Scientist: The target is an archaeal type II toxin-antitoxin mRNA interferase toxin of the RelE/StbE family: MKYKIKTTKPFEKDFKNSNKNIREIAINKIEKLRNNPHSFKRLHGSLKGKYSLRVGEYRIVYAIDDDKKEVILYCLSHRKKVYERV

The starting nanobody, numbered sequentially rather than by an antibody scheme, is: QVQLVESGGGLVQAGGSLRLSCAASGSILIFPSRGWYRQAPGKERELVAAITSQGDTKYADSVKGRFTISRDNAKNTVYLQMNSLKPEDTAVYYCNFKEYLIRDGSFDIYSYWGKGTPVTVSS

In silico complex, binder last:
């Protein structure tokens, strides 16, 4: 089962502004979302229904649309700022 | 535009060794994975070995312990060291680089393929 990876403008800006090492880690981790997007950390509180994917000191916040088989990437944010961005 | 240049193929006796190289030219990019595939006459193309940008490797069962994939990120190059070659390793070997791009709100993967380098292992 393979999901399409959709981006948002905030994610695109974050990705473009990240350093090379973070982009490489992010790419490899995003590939895992295509096959098994439910396997990573579920978020709570104001971000309930979203997930977090670890990328070094950063996190990708994403949501899953199982009906469309899509993963929507919201941001690539430092781990301490995740609840401030979304 | 990315171009892949393969080298190192040829004719070798069974039990021998070859080292394949593949360099990416054109735009300087970071590729998430690089790999080698092969296709023997009458067979489908199969993965031989792959290496991620993080150094994780994967090998076909038929080559484990005999083949070693490595990379040089500064030269955008992938290598395949092939030892203890067998006649069944005879095939055209293709290198593959993968690139991710954001286009139209989608994060997509594109593959680049070399033209192939023939390897013949005689008995």
């Amino acid at each position: 089962m393979k999901y399409k990876i959709k981006t948002t403008k905030p994610f695109e800006k974050d990705f473009k502004n990240s350093n090379k090492n973070i982009r490489e880690i992010a790419i490899n981790k995003i590939e895992k979302l295509r096959n098994n997007p439910h396997s990573f950390k579920r978020l709570h509180g104001s971000l309930k229904g979203k997930y977090s994917l670890r990328v070094g000191e950063y996190r990708i916040v994403y949501a899953i649309d199982d009906d469309k088989k899509e993963v929507i990437l919201y941001c690539l944010s430092h781990r301490k700022k995740v609840y401030e961005r979304v | 535009q990315v171009q892949l240049v393969e080298s190192g193929g040829g004719l070798v006796q069974a039990g021998g060794s070859l080292r394949l190289s593949c360099a990416a030219s054109g735009s300087i990019l970071i590729f998430p994975s690089r790999g080698w595939y092969r296709q023997a006459p009458g067979k489908e193309r199969e993965l031989v070995a792959a290496i991620t940008s993080q150094g994780d490797t994967k090998y076909a069962d038929s080559v484990k312990g005999r083949f070693t994939i490595s990379r040089d990120n500064a030269k955008n190059t992938v290598y395949l060291q092939m030892n203890s070659l067998k006649p069944e390793d005879t095939a055209v070997y293709y290198c593959n680089f993968k690139e991710y791009l954001i286009r139209d709100g989608s994060f997509d993967i594109y593959s680049y393929w070399g033209k192939g380098t023939p390897v013949t292992v005689s008995s």

Where does it sit?

Colleague: Across the target's helices and a neighbouring strand. In the nanobody's CDR3, F107 pairs backbones with target I5 and nestles among I5, T7, F11, F15, I27 and I30, while G105 pairs with T7. CDR1 and CDR2 reach the helix carrying target E24 and I27. All structures and binding effects here are computed, not measured.

Scientist: Each trial edits the best nanobody so far, the template. Is I102R+D104Y, in CDR3, worse than the start?

Colleague: Yes, it is predicted to be worse. I102 lies against target T7 and E12, and D104 grazes K6. The variant has no reliable pose, so the cause is unclear.

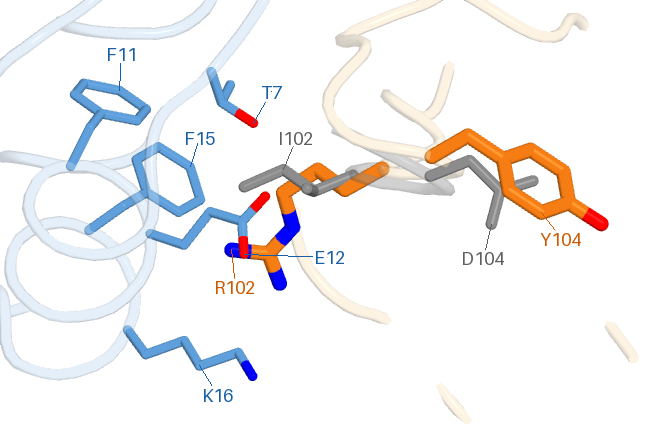
I102R+D104Y near target T7, E12 and F15, with old side chains gray, new ones orange and target residues blue. Only one of the repeated predictions is pictured each time, with dashes for its possible hydrogen bonds; only those that persist from model to model count as bonds in the text.

Scientist: Is the binder improved by Y100I+S106L, also in CDR3?

Colleague: It appears not; predicted binding is similar. I100 keeps tyrosine's contact with target I27 but loses its hydrogen bond to E31. L106 trades a hydrogen bond to target K6 for packing against K4 and K6. Gains and losses may cancel.

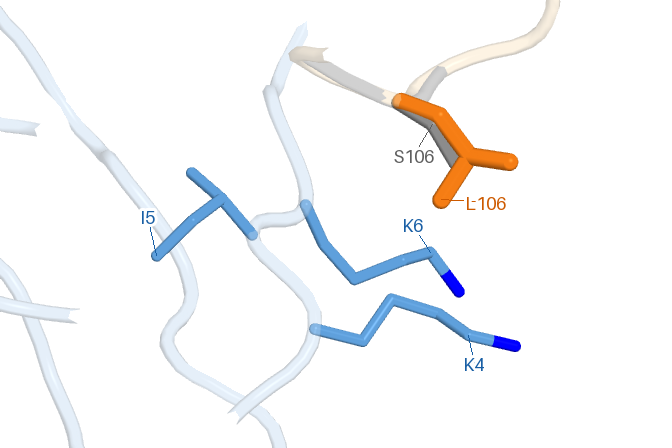
S106L beside target K4, I5 and K6.

Scientist: Does P32H+G105E, in CDR1 and CDR3, bind more tightly or more loosely?

Colleague: More loosely, by prediction, with no dependable pose. P32 rests on target I27, and G105 pairs with T7. Glycine may allow a backbone shape that glutamate resists, though either edit could be responsible.

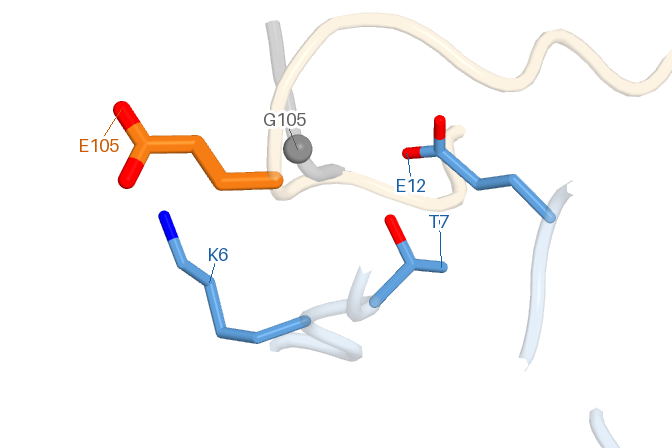
G105E beside target K6, T7 and E12.

Scientist: Is R34M+F107W, in CDR1 and CDR3, worse than the template?

Colleague: No, it is predicted to be better and becomes the template. W107 keeps phenylalanine's contacts and adds a hydrogen bond to target E31, which its ring NH can donate. Nanobody Y100 shifts from E31 to F15, and some contacts with T7 go. Neither residue at nanobody position 34 steadily touches the target, so tryptophan is the likelier contributor.

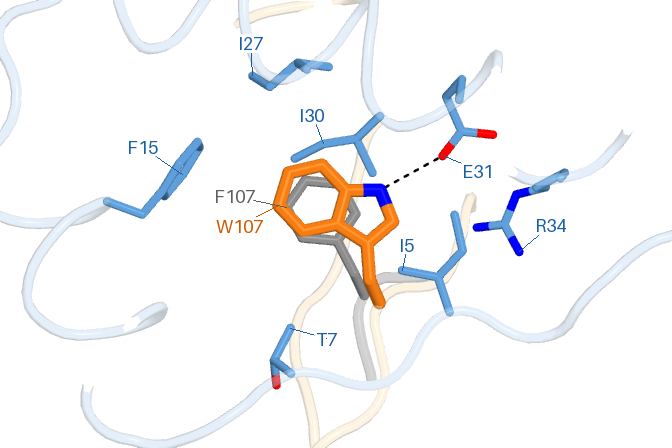
F107W among target I5, F15, I27, I30 and E31.

Scientist: Does S53A in CDR2, with Y100W+I109L in CDR3, improve it?

Colleague: No, predicted binding worsens greatly, and the pose is uncertain. Alanine cannot make S53's hydrogen bond to target N28. The other edits may crowd the helices, where Y100 meets target F15 and I27, and I109 meets E31.

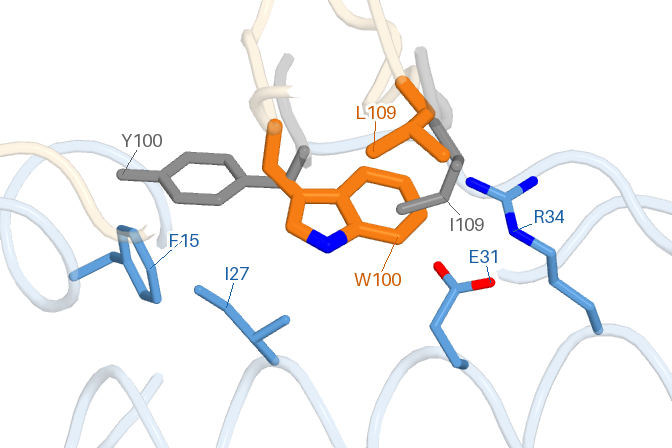
Y100W+I109L near target F15, I27, E31 and R34.

Scientist: Is I102M+S106D tighter or looser?

Colleague: Looser, in the prediction. Yet M102 extends isoleucine's contact with target E12 to T7, F11 and K16, and D106 turns the hydrogen bond with K6 into a salt bridge. The contacts don't explain the loss.

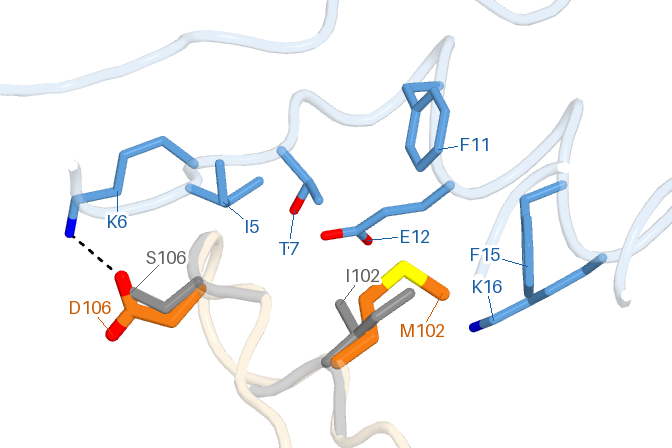
I102M+S106D near target K6, T7, F11, E12 and K16.

Scientist: Is P32L+S53V+Q54V, across CDR1 and CDR2, worse?

Colleague: No, it is predicted to be better, and all three carry forward. L32 reaches target E31 as well as I27. V53 gives up the N28 hydrogen bond to lie against E24, and V54 settles on N28, which glutamine only brushes. Nonpolar side chains plausibly cover this helix more snugly, since even its polar residues offer carbon to pack against.

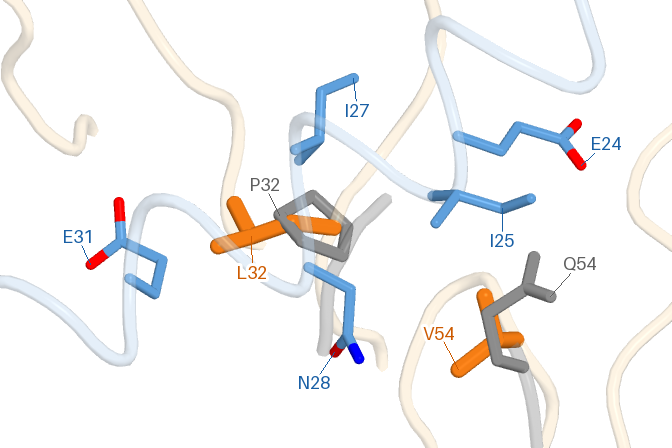
Q54V+P32L along target E24, I27, N28 and E31.

Scientist: Is the binder improved by Y100I+I109V?

Colleague: It appears so in the prediction, making this the template. Both smaller residues touch less: I100 leaves target F15 and only skims I27 and E31, and V109 eases off E31. Meanwhile nanobody V53 gains target I27 and I102 gains F15, although CDR1 loses contacts with E24 and I27. Trimming may let the loops resettle.

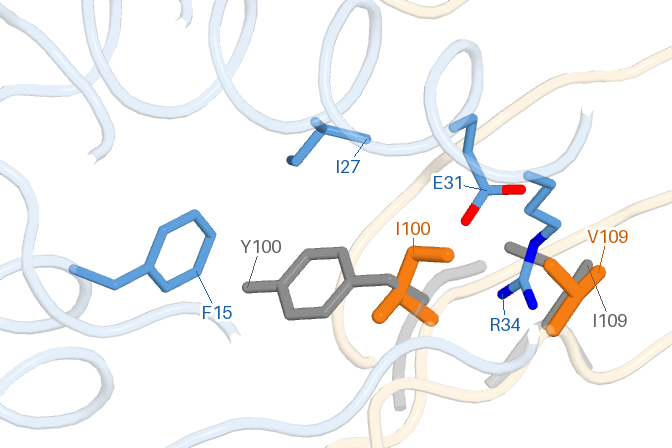
Y100I+I109V near target F15, I27, E31 and R34.

Scientist: Does L32H+W107Y+V109Y tighten or loosen binding?

Colleague: It is predicted to loosen it greatly. H32 adds target I27, and Y109 hydrogen-bonds to E31 and R34. But Y107, though still bonded to E31, loses the backbone pairing with I5 and the packing against T7, F11, F15 and I27. The new polar contacts probably cannot replace that anchor.

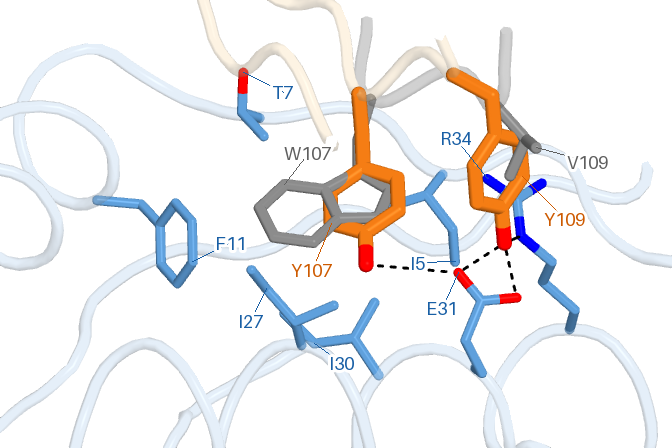
W107Y+V109Y near target I5, F11, I27, E31 and R34.

Scientist: Is I30Y, in CDR1, worse than the template?

Colleague: No, it is predicted to be better and is kept. As a lone edit, it earns the credit. Isoleucine touches target F15 and I27; tyrosine spans F15 and R23, while nanobody L32 and I100 take up I27. An aromatic ring may suit both the phenylalanine and arginine's flat charged group.

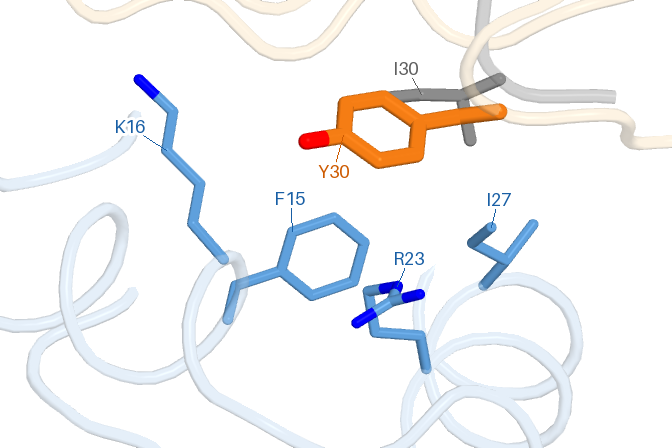
I30Y beside target F15, R23 and I27.

Scientist: Does L29Q in CDR1, with S106E, improve it?

Colleague: It appears not; predicted binding is comparable. Position 29 has no steady contact either way. E106 replaces serine's hydrogen bond with salt bridges to target K4 and K6, but exposed charge pairs compete with water and may add little.

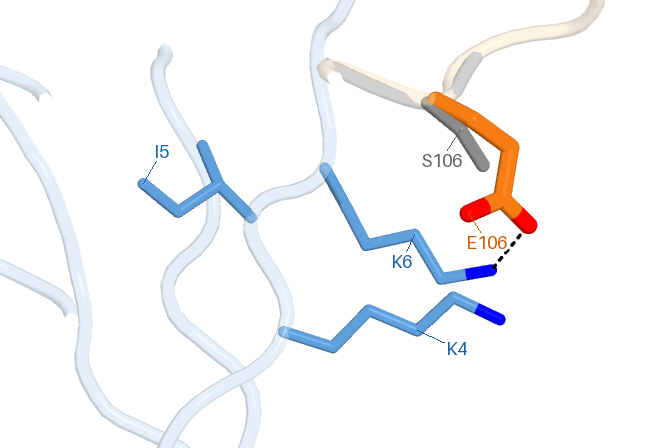
S106E beside target K4, I5 and K6.

Scientist: Does V53M+D56G, in CDR2, bind more tightly or more loosely?

Colleague: More loosely, as computed. M53 sits on target E24 just as valine does, and G56 loses a faint touch on N28. Both edits add flexibility, which may cost something, but the contacts say little.

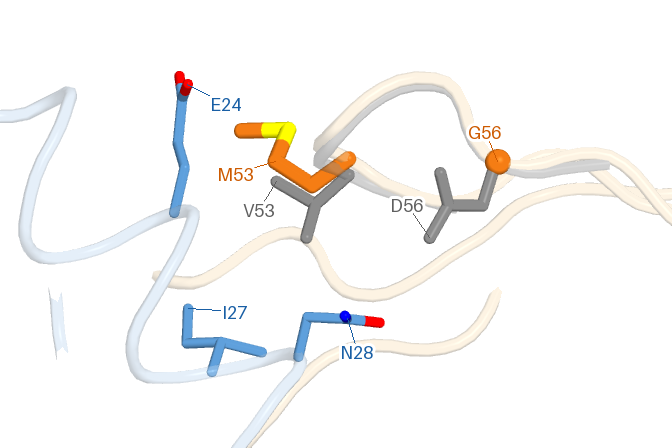
V53M+D56G near target E24, I27 and N28.

Scientist: Is L29Q+T52N+Y110E, one edit in each CDR, worse?

Colleague: No, it is predicted to be better and becomes the template. N52 hydrogen-bonds to target N28, which threonine hardly reaches; two amides make natural partners. Positions 29 and 110 have no steady contact before or after. Target I27 passes from nanobody L32 and I100 to Y30, but that also happens with L29Q+S106E, without benefit. The new bond is thus a plausible cause, though not isolated.

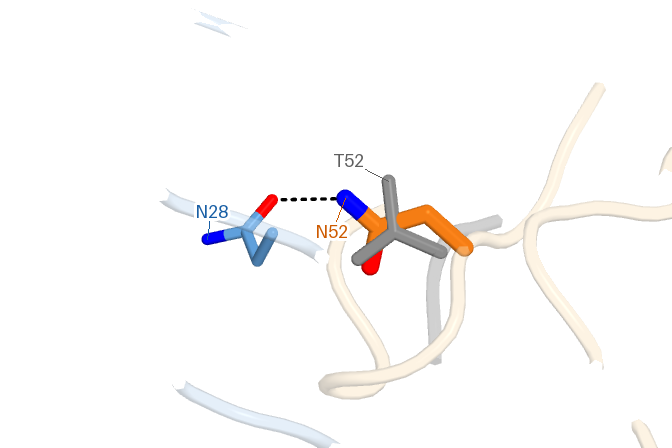
T52N beside target N28.

Scientist: Is the binder improved by Y30F+W107E?

Colleague: No, predicted binding is far worse, with no trustworthy pose. Y30, on target F15 and I27, loses only a hydroxyl. Replacing W107 puts a negative charge into a hydrophobic pocket beside target E31, the likelier problem.

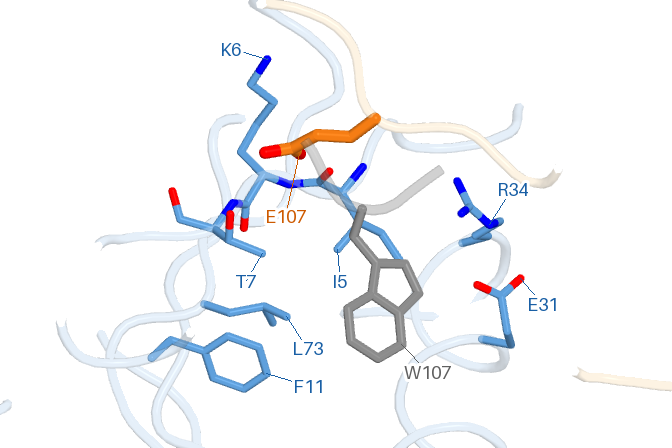
W107E laid onto the template's pose, near target I5, F11, E31 and R34.

Scientist: Is N52A+W107F tighter or looser?

Colleague: Looser, by prediction. F107 keeps the pocket contacts and backbone pairing but loses the hydrogen bond to target E31, and A52 lets go of N28. This fits those bonds being useful, without separating their effects.

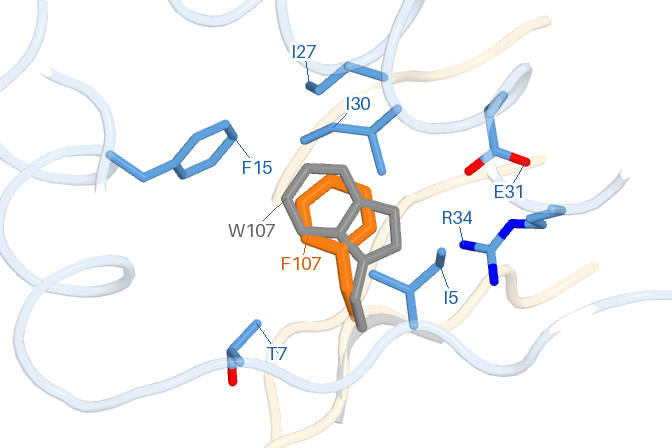
W107F among target I5, F15, I27, I30 and E31.

Scientist: Is Y30I+V54I+I102K worse than the template?

Colleague: Yes, it is predicted to be far worse, and the pose is unresolved. It undoes the helpful tyrosine, enlarges the residue on target N28, and puts a charge where I102 touches E12 and F15. Lysine could pair with E12, but may suit F15 poorly.

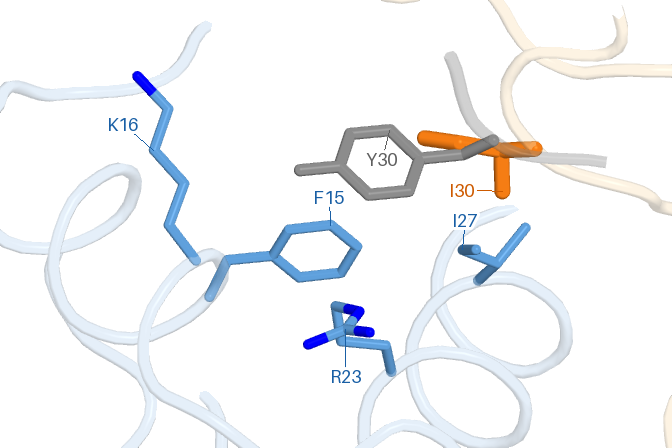
Y30I beside target F15, R23 and I27.

Scientist: Does I100N+G105Y+W107R improve it?

Colleague: No, predicted binding falls sharply, and no convincing pose emerges. I100's packing on target E31, G105's pairing with T7 and W107's pocket are all disturbed together. Burying arginine among hydrophobic residues is probably costly.

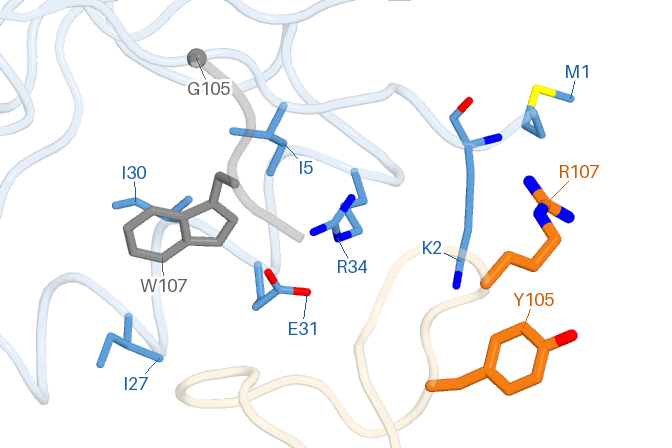
W107R+G105Y laid onto the template's pose, near target I5, I27, I30 and E31.

Scientist: Which design is best overall?

Colleague: The template made by L29Q+T52N+Y110E. It has a confidently modelled interface and is predicted to bind far better than the start: QVQLVESGGGLVQAGGSLRLSCAASGSIQYFLSMGWYRQAPGKERELVAAINVVGDTKYADSVKGRFTISRDNAKNTVYLQMNSLKPEDTAVYYCNFKEILIRDGSWDVESYWGKGTPVTVSS

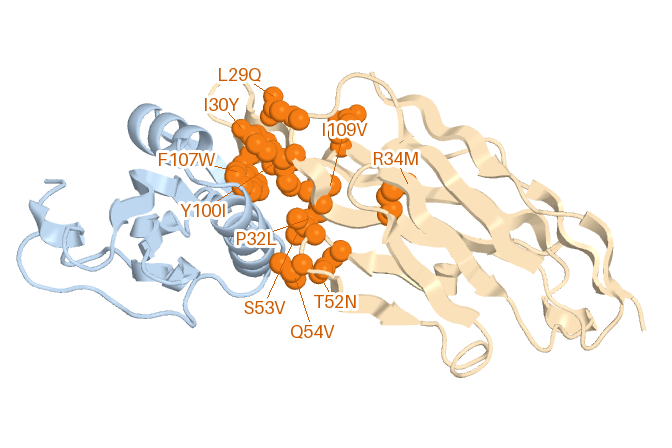
The final complex, with the target pale blue, the binder pale orange and side chains that differ from the start as orange spheres.

Scientist: What does this target want from a binder?

Colleague: The predictions favor tryptophan at nanobody position 107, filling the pocket of target I5, T7, F11, F15, I27 and I30 and hydrogen-bonding to E31. Its backbone pairs with the target's strand, as does that of G105. Around this anchor they favor tyrosine at 30 and isoleucine at 102 against target F15, modest aliphatic residues at 32, 53, 54, 100 and 109 along the helix, and asparagine at 52 facing N28. Serine suffices at 106, where salt bridges bring no evident gain.

Though tried only in combinations, the things to avoid appear to be charge or tyrosine at 107, replacing G105, long or charged side chains at 102, and extra bulk at 109. Added contacts alone do not guarantee better predicted binding.